The surface our binder covers is mostly helical, a patch of phenylalanines and other hydrophobic side chains with charged residues around it. It belongs to ATP synthase subunit delta from a Marinimicrobia bacterium.

Here is the target: MKLESKAKQYTDALFTVAEKSKSEKEVKDSINLVNSVMKESSEFRAFLLSKRISDADKAKVVQEGFGEQCHPIVCEFIGLASGENLIKLFQLIEKLYSMKYADVMNHVEVTAHVSDDLDQAEQTELKSSLDSILGKTSELNVQVDPNLLGGIKLRVGNKFLDASIQNHLEKMRQTLLDA

And here is the starting minibinder, 74 residues long: GRRRRRRLRRALRTLENAKEKLARARSSGASPKEIRRAARMVRLLSVIVPLYEREIEDDDDDDDEEEEEERRRR

The two are predicted to dock like this:
């Protein structure tokens, strides 16, 4: 079985199990977190690729090392899928799972570039307004850009959102800052 | 053998570096997110190291048994 086909098969299985436990987002976040640590730590990658460490021990290390930050089905999957191509396989799974999650859950990741940081209440209100405008459930990431003269720039993937949407949310942001 | 001992030494160095990073993050008042990230790395490596130690103990036992058998043949 080709690596891409295996990645799709595992993605579909992970998503199905996640749906049954109503943990689609938690599983998505767990996959992303494990991949980020794989990217960050050569020692973690070497551990996962070791042929002398049992599948059960690999699952245990991930479960104990990540704790509640890694969903149990992802921890067990790493042990089950252990092998020479695990790193590349899991990178493909992250991509495919994120695409499936966005499609099935009507979900979108949005980066908001702002001139001044937002507190939690401001982020919550921005998210609510964005979700209403887009008709989707956004996952909002805020980045401060001191070079902005004011306002908000919204990015979805590689594209900035329509100026009218940004202007609407900018007016709302100003109301919160002035209150 | 020698490869596994080198891997263990590398893992121990990486663990000590992670502990120092966590200590610096706490003392400098880093964000809670940064502290959680550093603490996670310490916890992860702390679970990995004992497994590497166990492997060395098993490998050394196998090497000792092989050397004893070879001596008997002489």
């Amino acid at each position: 079985m080709k690596l891409e086909s295996k990645a799709k098969q595992y993605t579909d299985a992970l998503f199905t199990v996640a749906e049954k436990s109503k943990s689609e987002k938690e599983v998505k976040d767990s996959i992303n977190l494990v991949n980020s640590v794989m990217k960050e730590s050569s020692e973690f990658r070497a551990f996962l690729l070791s042929k002398r460490i049992s599948d059960a021990d690999k699952a245990k290390v991930v479960q104990e090392g990540f704790g509640e930050q890694c969903h149990p089905i992802v921890c067990e999957f790493i042990g089950l899928a252990s092998g020479e191509n695990l790193i590349k396989l899991f990178q493909l799974i992250e991509k495919l799972y994120s695409m499936k999650y966005a499609d099935v859950m009507n979900h979108v990741e949005v980066t908001a570039h702002v001139s001044d940081d937002l507190d939690q209440a401001e982020q919550t209100e921005l998210k609510s307004s964005l979700d209403s405008i887009l008709g989707k459930t956004s996952e909002l990431n805020v980045q401060v850009d001191p070079n902005l003269l004011g306002g908000i720039k919204l990015r979805v993937g590689n594209k900035f959102l329509d100026a009218s949407i940004q202007n609407h949310l900018e007016k709302m942001r100003q109301t919160l800052l002035d209150a | 053998g020698r490869r596994r001992r080198r891997r263990l030494r590398r893992a121990l160095r990486t663990l000590e570096n992670a502990k120092e990073k966590l200590a610096r993050a706490r003392s400098s008042g880093a964000s809670p997110k940064e502290i959680r990230r550093a603490a996670r790395m310490v916890r992860l490596l702390s679970v990995i190291v004992p497994l590497y130690e166990r492997e060395i103990e098993d490998d050394d036992d196998d090497d000792d048994e092989e050397e004893e058998e070879e001596r008997r043949r002489r």

All structures and effects on binding here are computed, and none has been tested in the laboratory.

The binder lays its second helix along the patch, with a little help from its first. At each step we swap one or two binder residues in the best design so far, which I call the parent.

We begin with R40Q+M41R, which is predicted to bind more loosely than the parent. Both sit in the second helix. R40 lies against the target's L33 and F66 and hydrogen-bonds to Q69; glutamine keeps only F66. At position 41, packing against the target's E40 and S41 gives way to a salt bridge with E40. Two hydrogen bonds elsewhere also go, and we cannot divide the blame between the swaps.

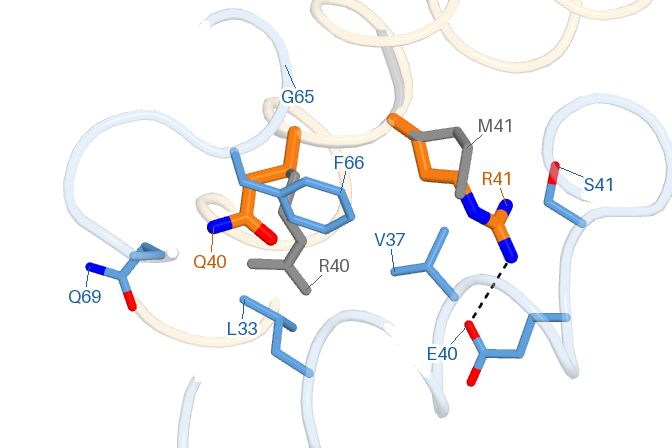
R40Q+M41R near the target's L33, E40, F66 and Q69, with old side chains gray, new ones orange and target residues blue. These views use one predicted model apiece and draw its polar contacts as dashes; a bond that most other predictions lack is treated as absent in the text.

Introducing A11L, in the first helix, is predicted to lower binding. Alanine just grazes the target's E43, and leucine rests against it. But binder L45 loses E43, Y52 loses the target's F47, and R7 loses its S50, so the added bulk may disturb how the helices sit.

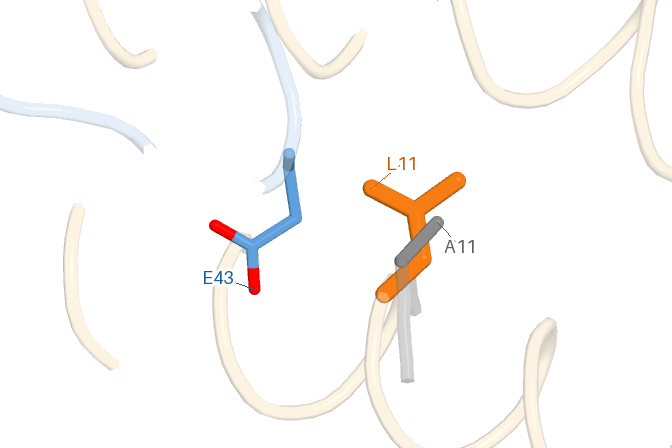
A11L beside the target's E43.

Next is E55S, whose affinity declines in silico. Toward the end of the second helix, glutamate lies against the target's R52, while serine finds no lasting contact. A long, negative side chain probably suits that positive neighbor.

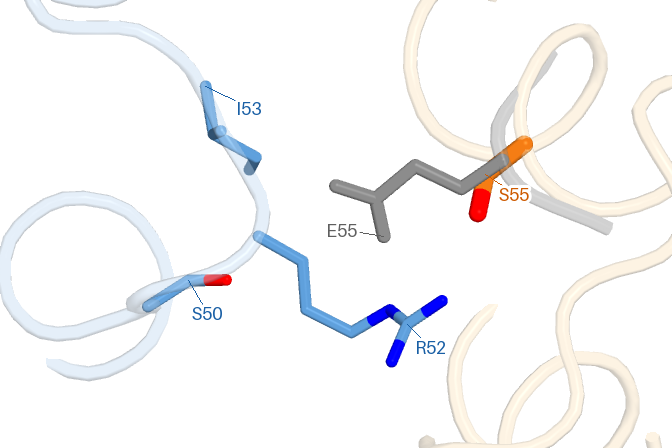
E55S with the target's S50, R52 and I53.

The binder bearing R36F+Y52F, both in the second helix, is predicted to underperform the parent. F36 settles against the target's Q69, which arginine only skimmed. F52, lacking tyrosine's hydroxyl, keeps the target's F47 but trades I53 for A46. Other contacts come and go, and no single cause stands out.

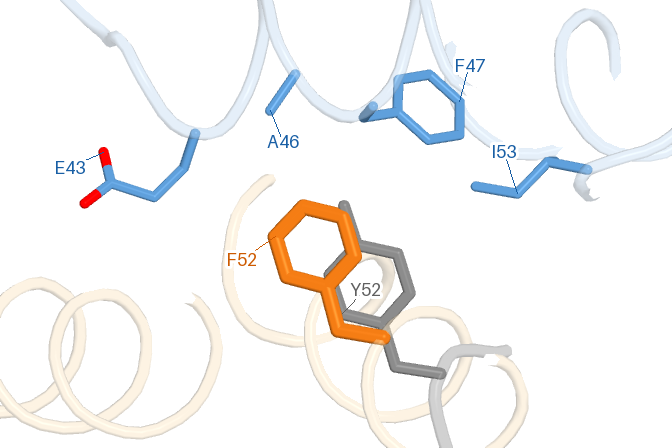
Y52F with the target's E43, A46, F47 and I53.

A11L+T14I is expected to bind far more loosely than the parent. Both original residues brush the target's E43 from the first helix, and after the swaps the binder cannot be placed reliably. This is a bigger setback than A11L alone, suggesting that isoleucine adds to the trouble in this pairing.

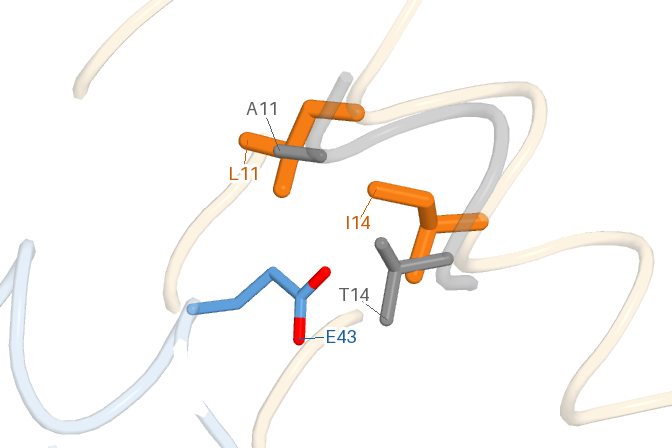
A11L+T14I near the target's E43.

Introducing I48F is expected to lower binding sharply. In the middle of the second helix, isoleucine nestles against the target's F47 and V61. Phenylalanine is hydrophobic too, yet it yields no trustworthy bound structure. My inference is that the ring is too large for the space.

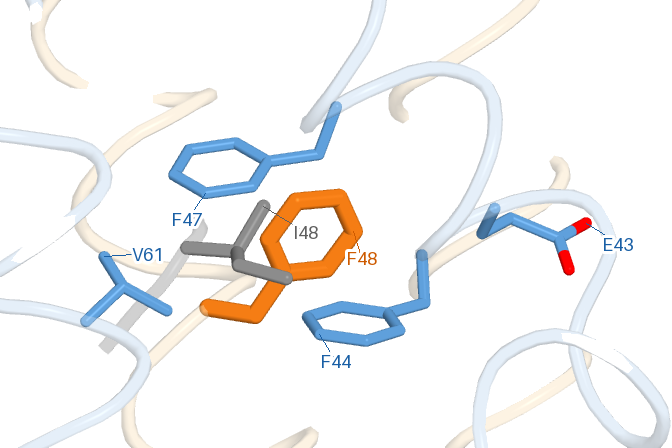
I48F among the target's F44, F47 and V61.

In silico, the affinity of R7Q is on par with the parent's. This first-helix arginine hydrogen-bonds to the target's S50, whereas glutamine merely grazes its E43. That bond seems dispensable, so its loss, which also occurs in each of the first four steps, probably does not explain those results.

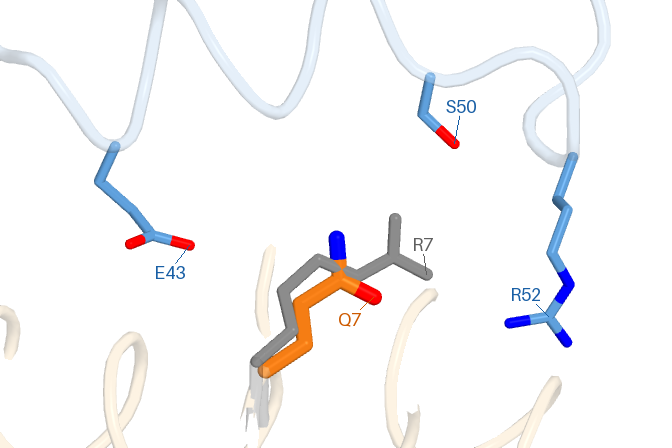
R7Q with the target's E43, S50 and R52.

The binder bearing A11H is predicted to fall far short of the parent. Histidine replaces the methyl group near the target's E43 with a polar ring, and no dependable complex emerges. Taken with leucine, this suggests that position 11 needs to stay small.

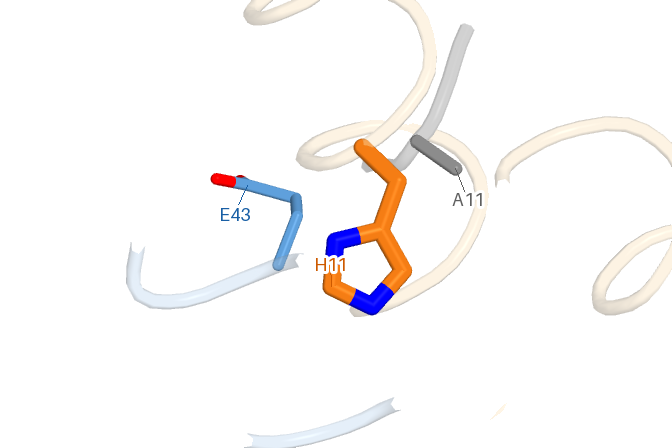
A11H beside the target's E43.

R10E+R43N is predicted to be a much looser binder than the parent. In the first helix, R10 lightly touches the target's E43, which a glutamate might repel. In the second, R43 lies over the target's G65 and hydrogen-bonds to its backbone, perhaps beyond asparagine's reach. With two swaps and no reliable placement, both ideas remain guesses.

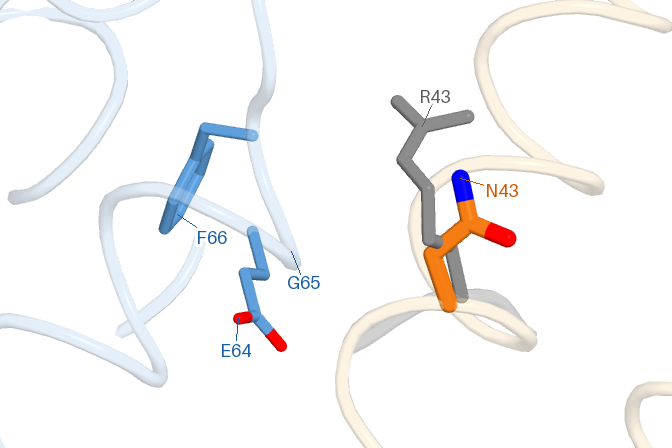
R43N with the target's E64, G65 and F66.

Introducing L51V, still on the starting design, is predicted to raise binding greatly. From the second helix, leucine contacts the target's F47, I53, D57 and V61. Valine keeps only F47 and I53, while binder I48 now reaches the target's F44. The smaller side chain may let the helix settle more snugly onto the aromatic patch. We carry L51V forward as the new parent.

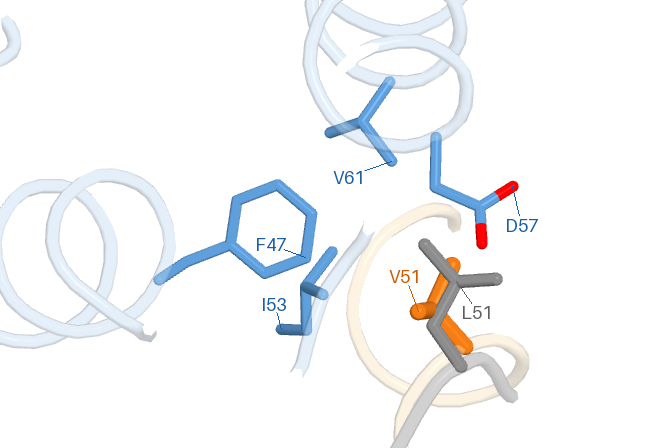
L51V with the target's F47, I53, D57 and V61.

With R37H+V47K, both in the second helix, computed affinity improves over that parent. Histidine replaces a salt bridge to the target's E40 with a hydrogen bond. Lysine keeps valine's contacts with the target's V61 and E64, and its charge may suit E64, although no salt bridge appears. Binder M41 also shifts from the target's S41 to the hydrophobic V37. Neither swap can claim the credit alone, and both join the parent.

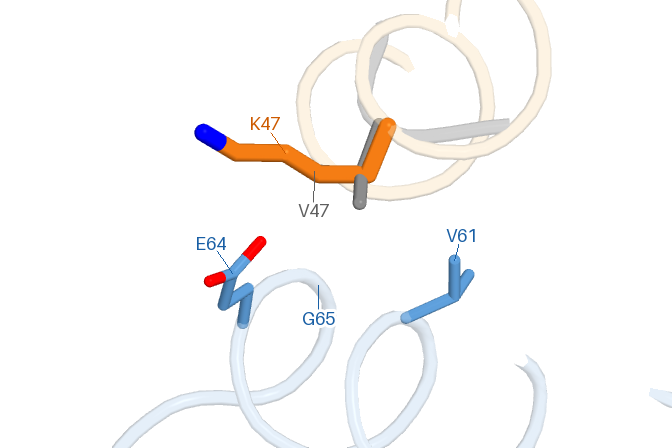
V47K with the target's V61, E64 and G65.

The binder bearing H37Y is expected to underperform the parent. Tyrosine leans on the target's E40 without histidine's hydrogen bond, and binder M41 loses the target's V37. A carboxylate is probably better served by that bond than by a larger ring against it.

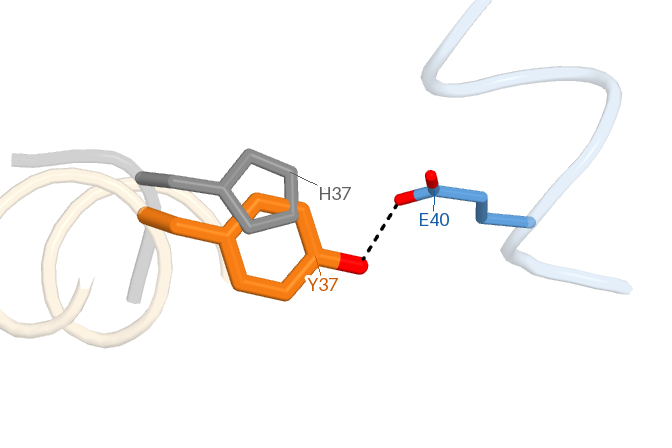
H37Y beside the target's E40.

R74Q is expected to bind about as well as the parent. This is the binder's C-terminal residue, and neither side chain holds a contact with the target, so little change makes sense. The parent stays.

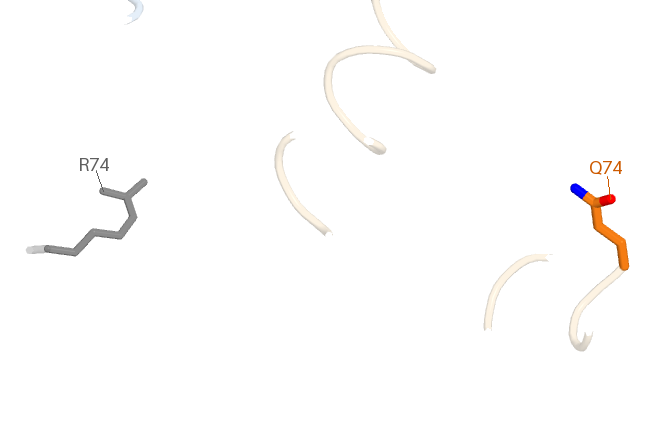
R74Q, with the old binder overlaid on the new pose and no target residue near enough to draw.

Introducing Y52R is predicted to leave binding intact. In the current parent, tyrosine hydrogen-bonds to the target's E43 and rests on its F47 and I53. Arginine gives up that packing for a salt bridge with E43, while binder E55 gains the target's I53 and binder D63 hydrogen-bonds to its S50. The gains and losses seem to balance, and we keep tyrosine.

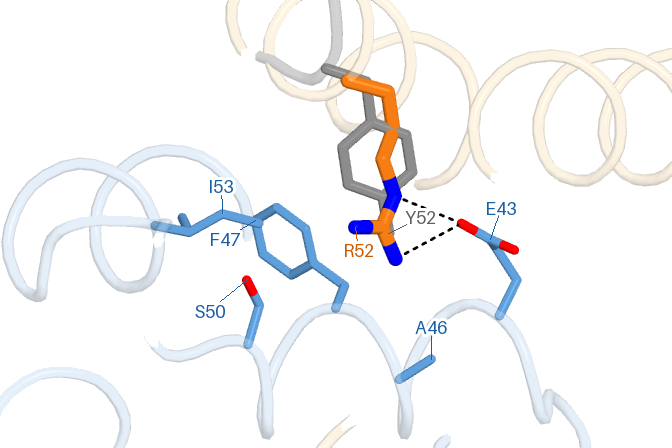
Y52R with the target's E43, F47, S50 and I53.

For R40K+K47S, affinity in silico declines relative to the parent. Lysine at 40 preserves arginine's contacts with the target's L33, F66 and Q69. Serine at 47 still touches the target's V61 and now hydrogen-bonds to E64. The contacts do not explain the decline, though losing a positive charge near E64 might matter.

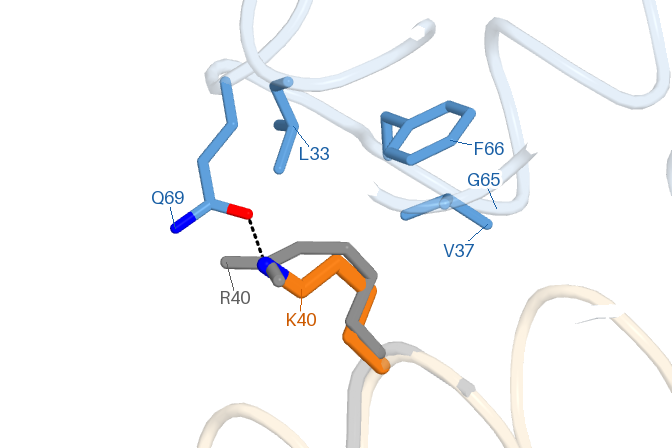
R40K with the target's L33, F66 and Q69.

The binder bearing E66D is predicted to perform like the parent. The swap shortens an acidic side chain in the third helix, where neither version keeps hold of the target, and it is not carried forward.

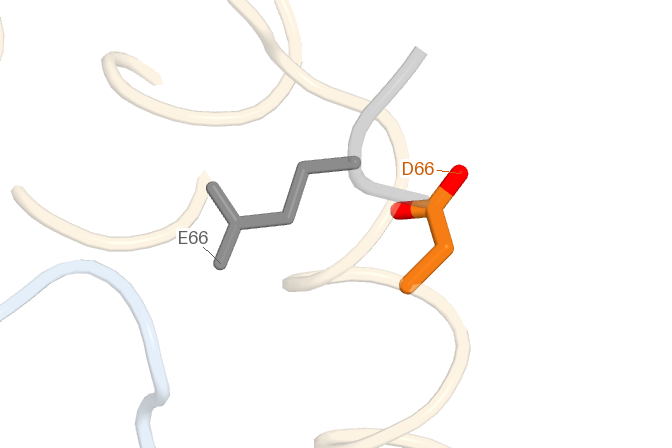
E66D, with the old binder superimposed on the new pose and no target residue close enough to show.

So our best design is R37H+V47K+L51V, with a confidently modeled interface and far better predicted binding than the start.

Here is its sequence: GRRRRRRLRRALRTLENAKEKLARARSSGASPKEIRHAARMVRLLSKIVPVYEREIEDDDDDDDEEEEEERRRR

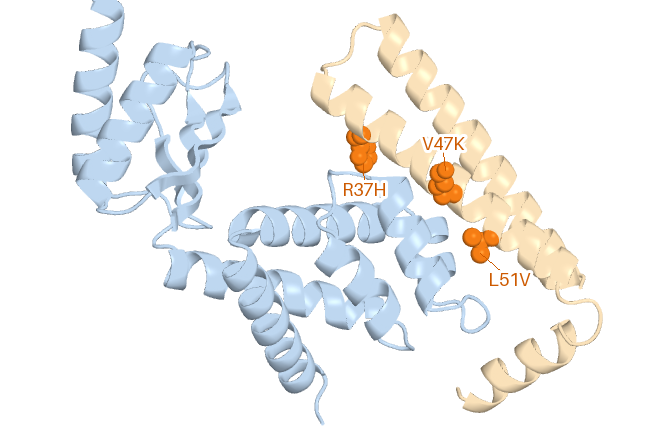
The whole complex, target pale blue and binder pale orange, with the side chains of R37H+V47K+L51V as orange spheres.

What does this target want? The predictions favor a helix that presents closely fitting aliphatic side chains to its hydrophobic patch. Binder L44 meets the target's F44 and F66, I48 meets F44 and F47, and V51 meets F47 and I53. Size appears decisive, with valine preferred to leucine at 51 and isoleucine to phenylalanine at 48.

Around that center, they favor side chains matched to the rim. Binder H37 hydrogen-bonds to the target's E40, the long R40 spans L33, F66 and Q69, and R43 reaches the backbone of G65. Binder K47, R54 and E55 face opposite charges on the target's E64, D57 and R52. Binder position 52 accepts tyrosine or arginine, each engaging the target's E43, and positions 7, 66 and 74 tolerate the swaps we have seen.

The predictions advise against bulk at binder position 11, an aromatic ring at 48, tyrosine at 37, and shortening the glutamate at 55 to serine.